User: How can a nanobody cover a site that mixes greasy side chains with exposed, polar backbone? The target is a FeoA domain protein from Clostridium.

Target: MFANLSMNKLRKSKNMSESKNRLPVHKFGVNLTEIEVGKSAKVRELQGNTILIKMLKSMGIIPDTIIIKKSAILAEGPIVIEKGPMQFAVGYEMARNIIVDPI

Starting nanobody: QVQLQESGGGLVQAGGSLRLSCAASGRSISTYTVGWYRQAPGKERELVATIMYDGYTYYADSVRGRFTIARDNAKNTVYLQMNSLNPEDTAVYYCNAFPGVGSGEIAPVYWGQGTQVTVSS

Predicted structure:
């Protein structure tokens, strides 16, 4: 089991986590870049083009999947997530297309 | 696909030095982000140092100034030079790697099996 403690962010996301104890659900939803590092979330919807969606599905990232945001090293850089026993590096634009419900 | 093998661990006295190697096979990791992590008994795995795909480096506060991460692309290897070791550095050290992921890409993170470092007083 790999428990990867997230690397310290170089710059925090402006996802409004400080002013809210939990992220609100919007018409477009909250995406993976907008939740805090360390938080679990359930995938609600995959947005973006067919190629992007196929790539996510090939890695088992589909609606109702539980993921943990493990790290975000650089501003607008890759985000590392944990899905079950596996970890994935997710590009920033791809992460913006993963709509989640924070747990 | 990518296989990582750590080496260079062992027993060393406090104040000593060791150089760990994270050697990759299967594919070049010249443009991968590579990190060193450590896990002491009963503790969670923690980040030690990272060298990004573009060469940028990051160090945990506990090792800054003592440890140096460096890439040798000719040998497809990333090193962790550990100086001024103390007993609190005792742990299993792991490396991981993932490719430089473009903004619209996703890739698995690869891990090595670990190498033991033991620092005696």
């Amino acid at each position: 089991m790999f428990a990867n403690l997230s690397m310290n962010k170089l710059r925090k996301s402006k996802n409004m986590s400080e002013s809210k104890n939990r992220l609100p659900v919007h018409k477009f939803g909250v995406n993976l870049t907008e939740i805090e590092v360390g938080k679990s979330a359930k995938v609600r919807e995959l947005q973006g083009n067919t190629i992007l969606i196929k790539m996510l599905k090939s890695m088992g990232i589909i609606p109702d999947t539980i993921i943990i945001k493990k790290s975000a090293i650089l501003a607008e850089g890759p985000i590392v997530i944990e899905k079950g026993p596996m970890q994935f590096a997710v590009g920033y634009e791809m992460a913006r297309n993963i709509i989640v419900d924070p747990i | 696909q990518v296989q990582l093998q750590e080496s260079g661990g062992g027993l060393v006295q406090a104040g000593g030095s060791l150089r760990l190697s994270c050697a990759a096979s299967g594919r070049s990791i010249s443009t991968y982000t590579v990190g060193w992590y450590r896990q002491a008994p009963g503790k969670e795995r923690e980040l030690v140092a990272t060298i990004m795909y573009d060469g940028y480096t990051y160090y945990a506060d506990s090792v800054r100034g003592r440890f140096t991460i460096a890439r040798d692309n000719a040998k497809n290897t990333v090193y962790l030079q550990m100086n001024s070791l103390n007993p609190e550095d005792t742990a299993v050290y792991y490396c991981n790697a993932f490719p430089g992921v473009g903004s619209g890409e996703i890739a698995p993170v690869y891990w090595g099996q670990g190498t033991q470092v033991t620092v005696s007083s």

Reply: It has to bury nonpolar surface without leaving backbone groups short of hydrogen bonds. At the start, its CDR3 loop runs along the target strand from Q87 to V90 and reaches the neighboring helices, while CDR2 meets the target's loop residues I73 and L74. Numbering is sequential along each chain, with no antibody scheme. All structures and binding changes here are computed predictions, not measurements.

User: What does Y56R do in CDR2?

Reply: It is predicted to be advantageous. The tyrosine only grazes the target's L10, whereas arginine rests against the target's L74. Its long, flexible stem may cover the leucine while leaving the charge in water. This candidate becomes the baseline.

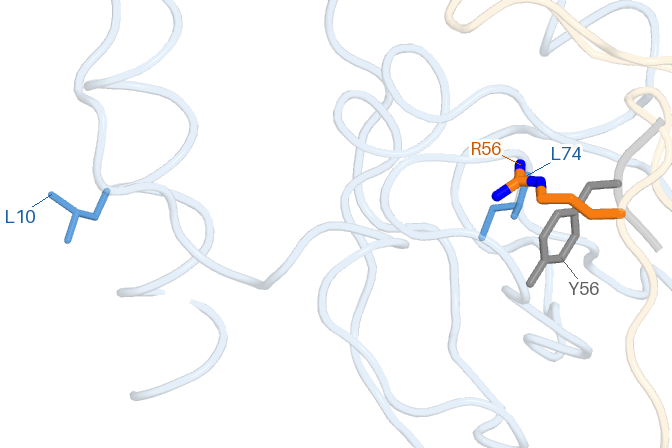
Y56R near target L10 and L74, with the old side chain gray, the new one orange and target residues blue. The close-ups each come from a single predicted structure, whose polar contacts are dashed; the description keeps to bonds found in a majority of the models.

User: And V109R in CDR3?

Reply: That replacement is predicted to be severely damaging. Valine sits against target V80, Q87, F88 and A89, and its backbone hydrogen-bonds to Q87. With arginine, no reliable binding arrangement emerges. A long, charged side chain probably cannot fit this largely nonpolar spot, so valine stays.

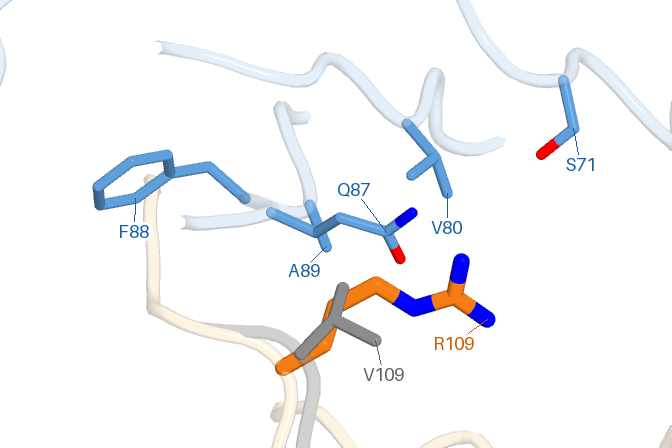
V109R with target V80, Q87, F88 and A89.

User: What about T50V in CDR2, with N96L and S103D in CDR3?

Reply: Together they are predicted to be very damaging. Binder position 50 still touches target I73, position 96 loses a faint contact with Q87, and D103 retains the backbone bonds to Y92, E93 and M94. Elsewhere, binder Y37 gains a hydrogen bond to S71 and F98 reaches I73, while M52 leaves L74. Aspartate might repel the target's E93, but the contacts do not explain so large a loss. The baseline stands.

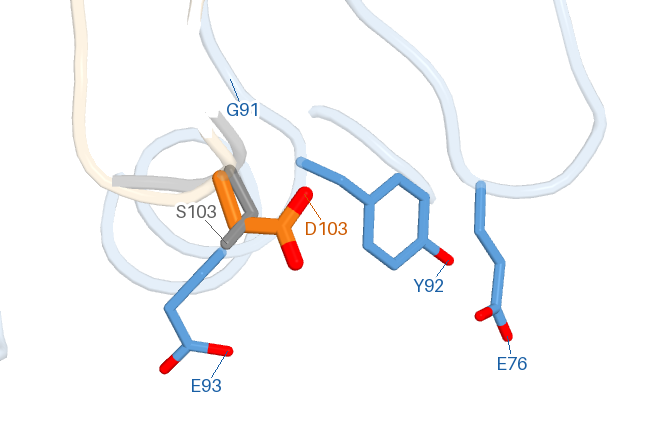
S103D beside target G91, Y92 and E93.

User: Suppose S103Y comes with I106D.

Reply: The pair is predicted to be heavily damaging and is dropped. Serine's backbone normally bonds to target Y92 through M94, and isoleucine nestles among target M55, M59, F88, V90 and M94. The candidate has no dependable modelled placement. Burying a carboxylate in that greasy pocket is a likely cause, though the tyrosine may contribute.

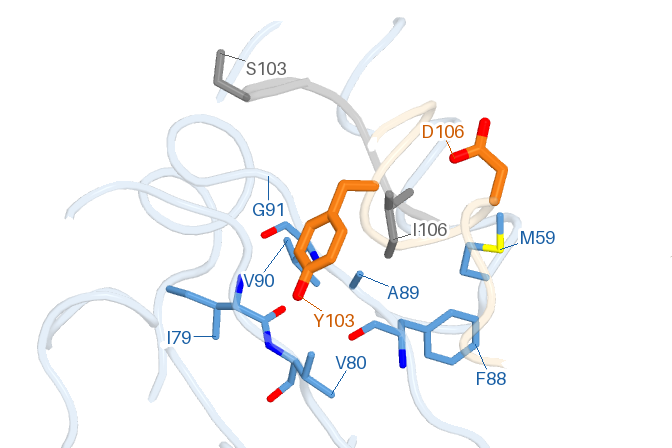
I106D and S103Y laid onto the earlier design's pose, with target M59, F88 and V90.

User: How does A107V fare in CDR3?

Reply: It is predicted to be tolerated, with essentially no change. Either residue hydrogen-bonds to target A89 through the backbone, which the extra methyl groups apparently leave undisturbed. Binder S103 loses its close fit against E93, and the baseline keeps alanine.

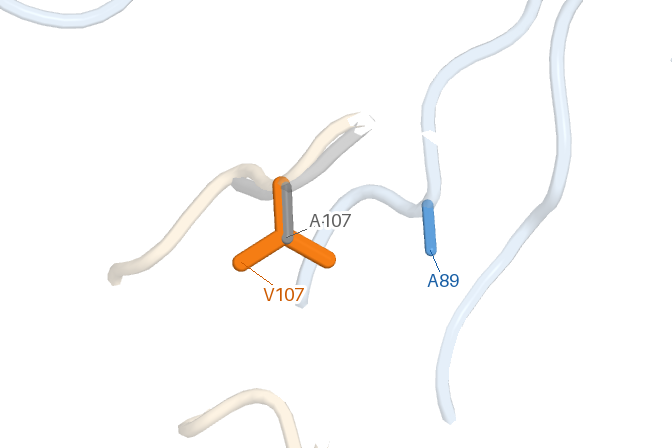
A107V next to target A89.

User: And S103T alone?

Reply: This is also predicted to be tolerated, without a gain. Threonine preserves both the backbone bonds to target Y92 through M94 and the contact with E93. Its added methyl seems to offer nothing, so serine remains.

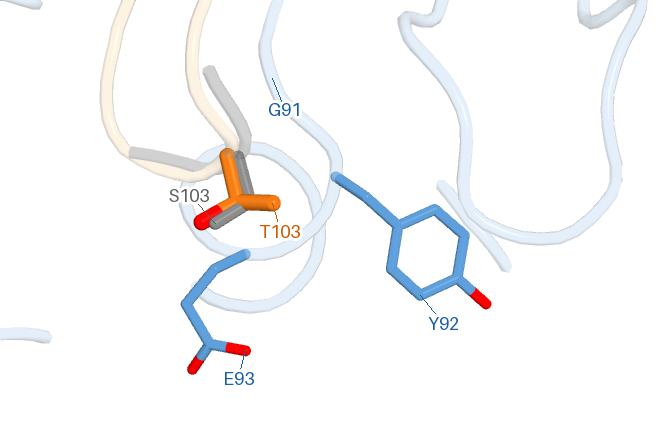
S103T with target G91, Y92 and E93.

User: What happens with Y53W in CDR2?

Reply: The larger ring is predicted to be tolerated, leaving binding about level. Tyrosine leans on target L74, while tryptophan finds no lasting partner. That contact therefore looks dispensable, and the baseline is unchanged.

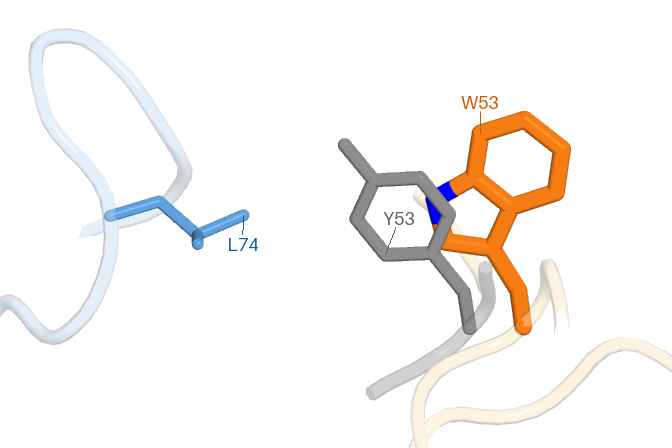
Y53W near target L74.

User: What about M52F in CDR2 with V101L in CDR3?

Reply: This combination is predicted to be advantageous. In the baseline, binder M52 touches target L74, and phenylalanine extends that coverage to I73. Position 101 goes from touching target P78 and A89 to touching just A89. Better nonpolar fit is plausible, but neither replacement can take the credit alone. Both enter the baseline.

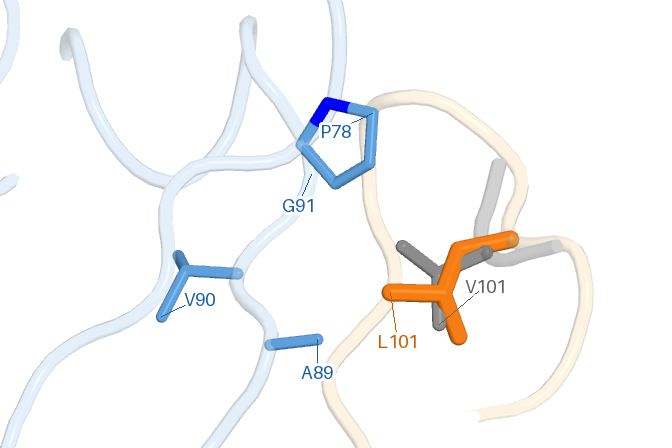
V101L with target P78, A89, V90 and G91.

User: And Y58W in CDR2 with I106P?

Reply: The candidate is predicted to be strongly damaging. Position 58 stays against target I73. Proline keeps target M55, M59 and M94 and adds the target's L56, but loses F88 and V90. The nanobody shifts, and although L101 gains P78 and G91, S103 loses its hold on Y92 and E93. Proline's short, rigid ring may pull the loop away from the strand. Neither replacement is kept.

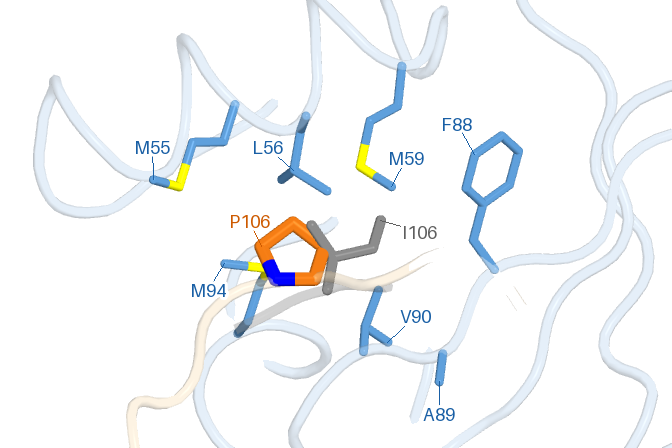
I106P among target M55, L56, M59, F88, V90 and M94.

User: What if I106P is paired with L101G?

Reply: That too is predicted to be very damaging, and it is discarded. Glycine gives up the contact with target A89 and merely brushes P78 and G91. Proline again loses F88 and V90, the nanobody moves, and binder S103 parts from Y92 and E93. Seeing the same pattern with different partners points toward the proline.

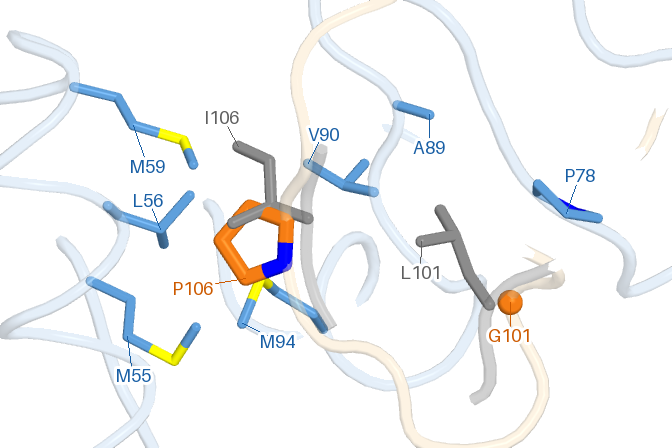
I106P and L101G with target M55, M59, P78, A89 and V90.

User: How about R56F, with F98Y and L101F in CDR3?

Reply: These are predicted to be highly damaging together. Binder position 56 loses its now faint contact with target L74. Y98 keeps P78 and A89 but loses V80, and F101 leaves A89 to skim P78. Binder T50 also separates from I73. The new aromatic side chains seem to fit less closely, though their effects cannot be separated. The baseline holds.

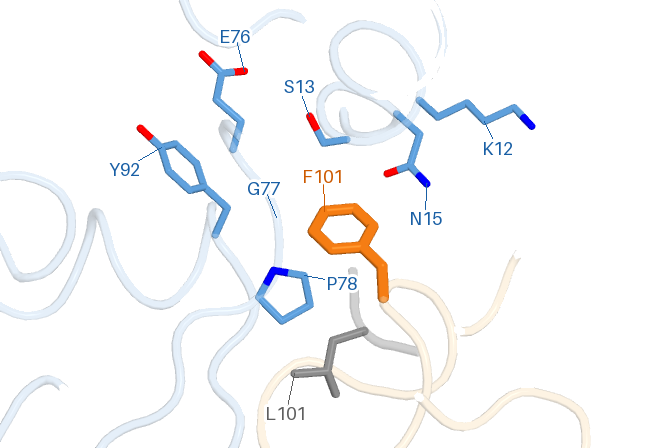
L101F near target E76, G77, P78 and Y92, with the old binder laid onto the new pose.

User: And F52L with S103G?

Reply: The pair is predicted to be tolerated, with no real difference, and is not adopted. Leucine keeps target L74 but lets go of I73. Glycine loses the snug contact with E93 yet retains the backbone bonds to Y92 through M94. This suggests that neither the ring at binder position 52 nor the hydroxyl at 103 is essential.

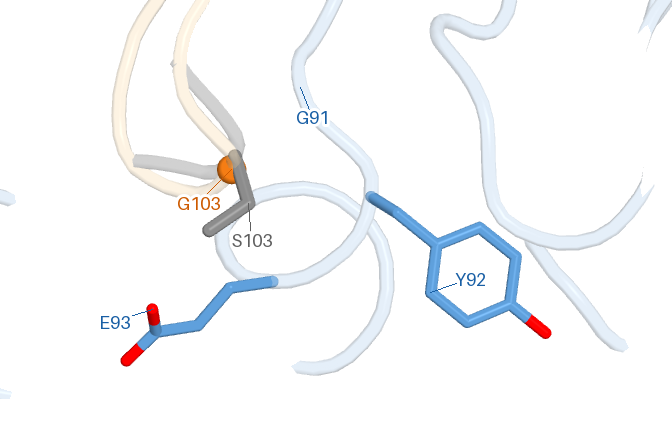
S103G beside target G91, Y92 and E93.

User: What follows from F52G, L101Y and E105S?

Reply: They are predicted to be severely damaging. Glycine abandons target I73 and L74, tyrosine loses A89, and the binder's framework residue L47 also leaves I73. In CDR3, S105 still makes glutamate's backbone bond to target G91. Lost nonpolar contact in both loops is the likeliest explanation, and the baseline is retained.

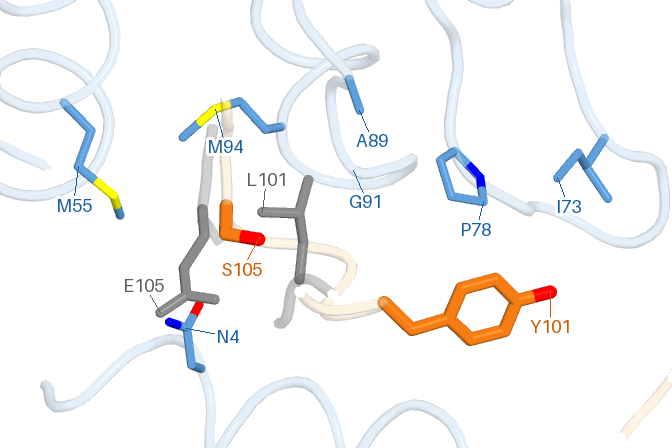
E105S and L101Y with target M55, P78, A89, G91 and M94.

User: What does S103P do?

Reply: Proline here is predicted to be tolerated, with binding much the same. The backbone bonds to target Y92 through M94 persist, as does contact with E93, although binder T50 leaves I73. Proline has no amide hydrogen to donate, so this position probably works through its carbonyl. Serine stays in the baseline.

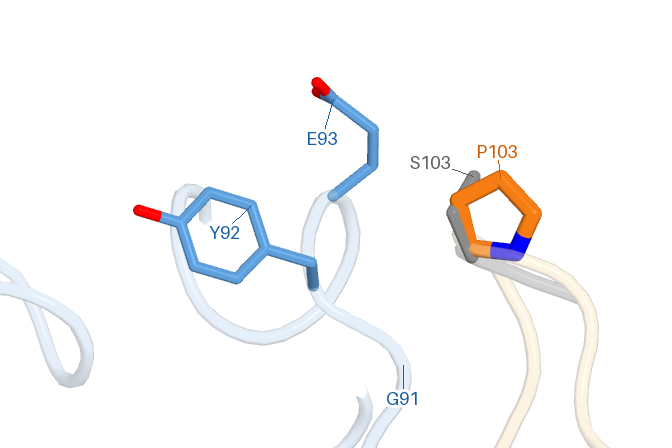
S103P with target G91, Y92 and E93.

User: And G102A, S103A and I106R, all in CDR3?

Reply: The set is predicted to be extremely damaging and is rejected. No trustworthy complex emerges to compare with glycine's light touch on target G91, serine's backbone bonds or isoleucine's pocket contacts. Since position 103 accepts other small residues, suspicion falls on arginine's charge and bulk in the pocket, though alanine at 102 could also strain the loop.

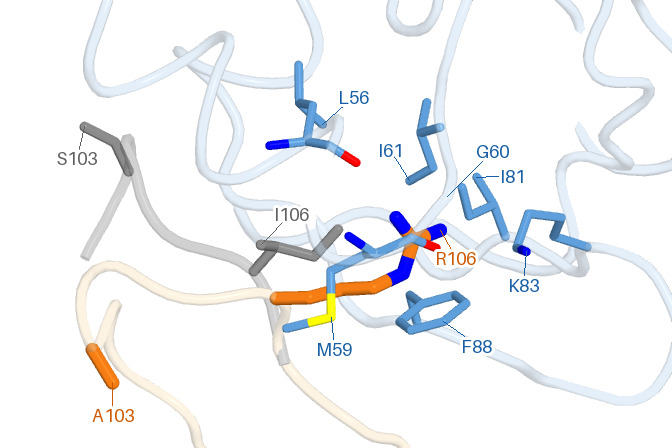
I106R and S103A laid onto the earlier design's pose, with target L56, M59, I61 and F88.

User: What about L101H, G104I and I106L?

Reply: This candidate is predicted to be strongly damaging. Histidine loses target A89 and hardly reaches P78. Position 104, formerly just brushing target M55 and M94, now lies against P78. L106 remains in the pocket but swaps F88 for the target's L56. The nanobody shifts, and its S103 loses Y92 and E93. Shape may matter as well as greasiness at 106, but leucine is not tested alone. Nothing carries forward.

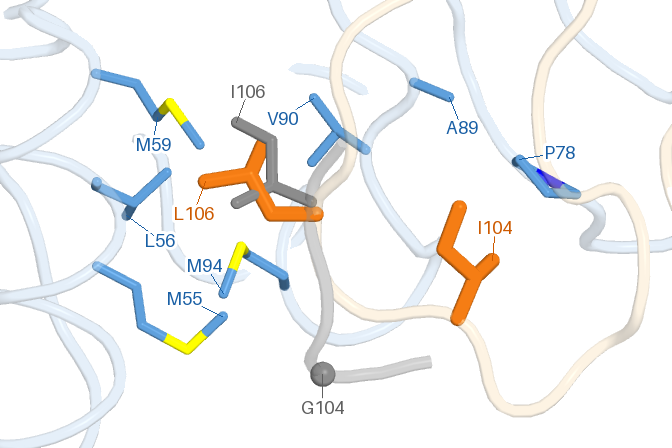
I106L and G104I with target M55, L56, M59, P78, V90 and M94.

User: How do L101F, G102P and G104E fare?

Reply: They are predicted to be very damaging as a group. Phenylalanine keeps target A89 and adds V90 and G91, proline grazes G91 as glycine does, and glutamate lightly touches M55, E93 and M94. These contacts do not account for the loss. Loop strain or repulsion from the target's E93 might, and the baseline stays.

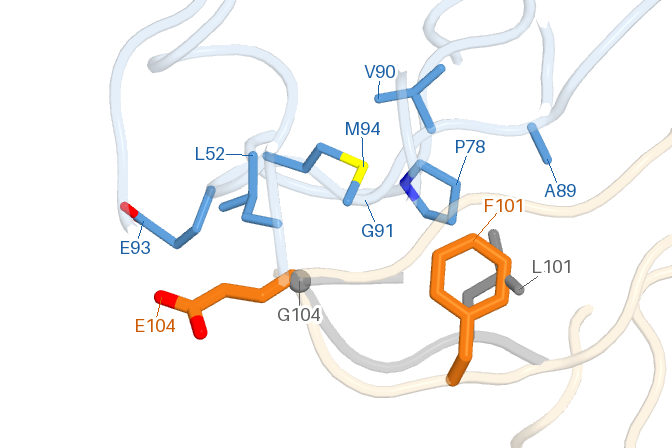
L101F and G104E with target A89, V90, G91, E93 and M94.

User: And F52L and Y58M with G104L?

Reply: The combination is predicted to be advantageous and becomes the baseline. Binder L52 keeps target L74 but loses I73, as does framework L47 its contact with I73, while M58 takes over tyrosine's place against that residue. L104 settles against target E93, where glycine only skims nearby M55 and M94. Because F52L also appears in a neutral pair, the gain may come from position 58 or 104, but neither is isolated.

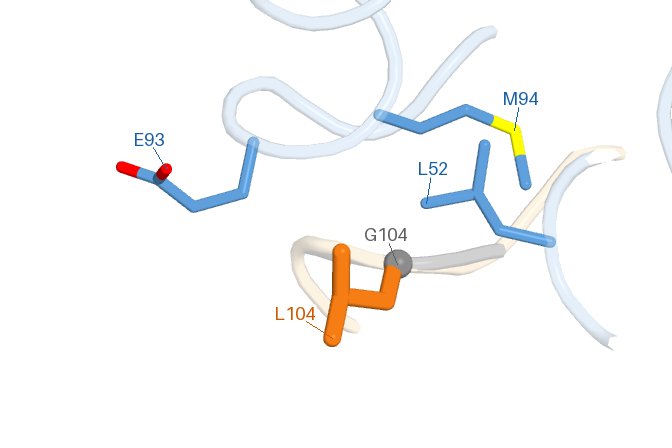
G104L with the target's L52, E93 and M94.

User: Which design is best overall?

Reply: This latest baseline, which carries M52L, Y56R, Y58M, V101L and G104L relative to the start. It is predicted to bind far better, with a confidently modelled interface.

Final nanobody: QVQLQESGGGLVQAGGSLRLSCAASGRSISTYTVGWYRQAPGKERELVATILYDGRTMYADSVRGRFTIARDNAKNTVYLQMNSLNPEDTAVYYCNAFPGLGSLEIAPVYWGQGTQVTVSS

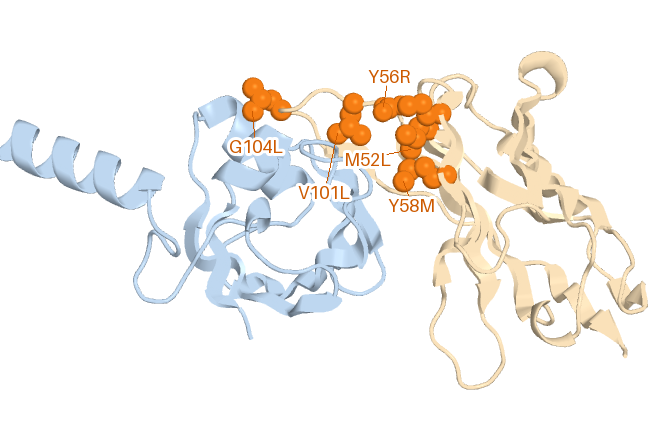
The whole final complex, with the target pale blue, the binder pale orange and side chains that differ from the start as orange spheres.

User: So what does this target want from a binder?

Reply: The predictions favor a CDR3 whose backbone pairs with the target: binder 109 with Q87, 107 with A89, 105 with G91, and 103 with Y92 through M94. Position 103 accepts serine, threonine, proline or glycine, and 107 takes alanine or valine.

Around that backbone they favor well-fitted nonpolar side chains. Binder I106 fills the pocket of target M59, F88, V90 and M94, V109 covers V80 and F88, F98 meets P78, V80 and A89, and L101 rests on A89. Binder L104 lies against E93, and framework W111 hydrogen-bonds to Q87. In CDR2, leucine or phenylalanine at 52, arginine at 56 and methionine at 58 suit the target's I73 and L74.

The clearest thing to avoid is arginine at binder position 109. The predictions also disfavor charge, proline or even leucine at 106, rings or glycine at 101, glycine at 52, changes to G102, and acids near the target's E93, although those warnings all come from combined replacements.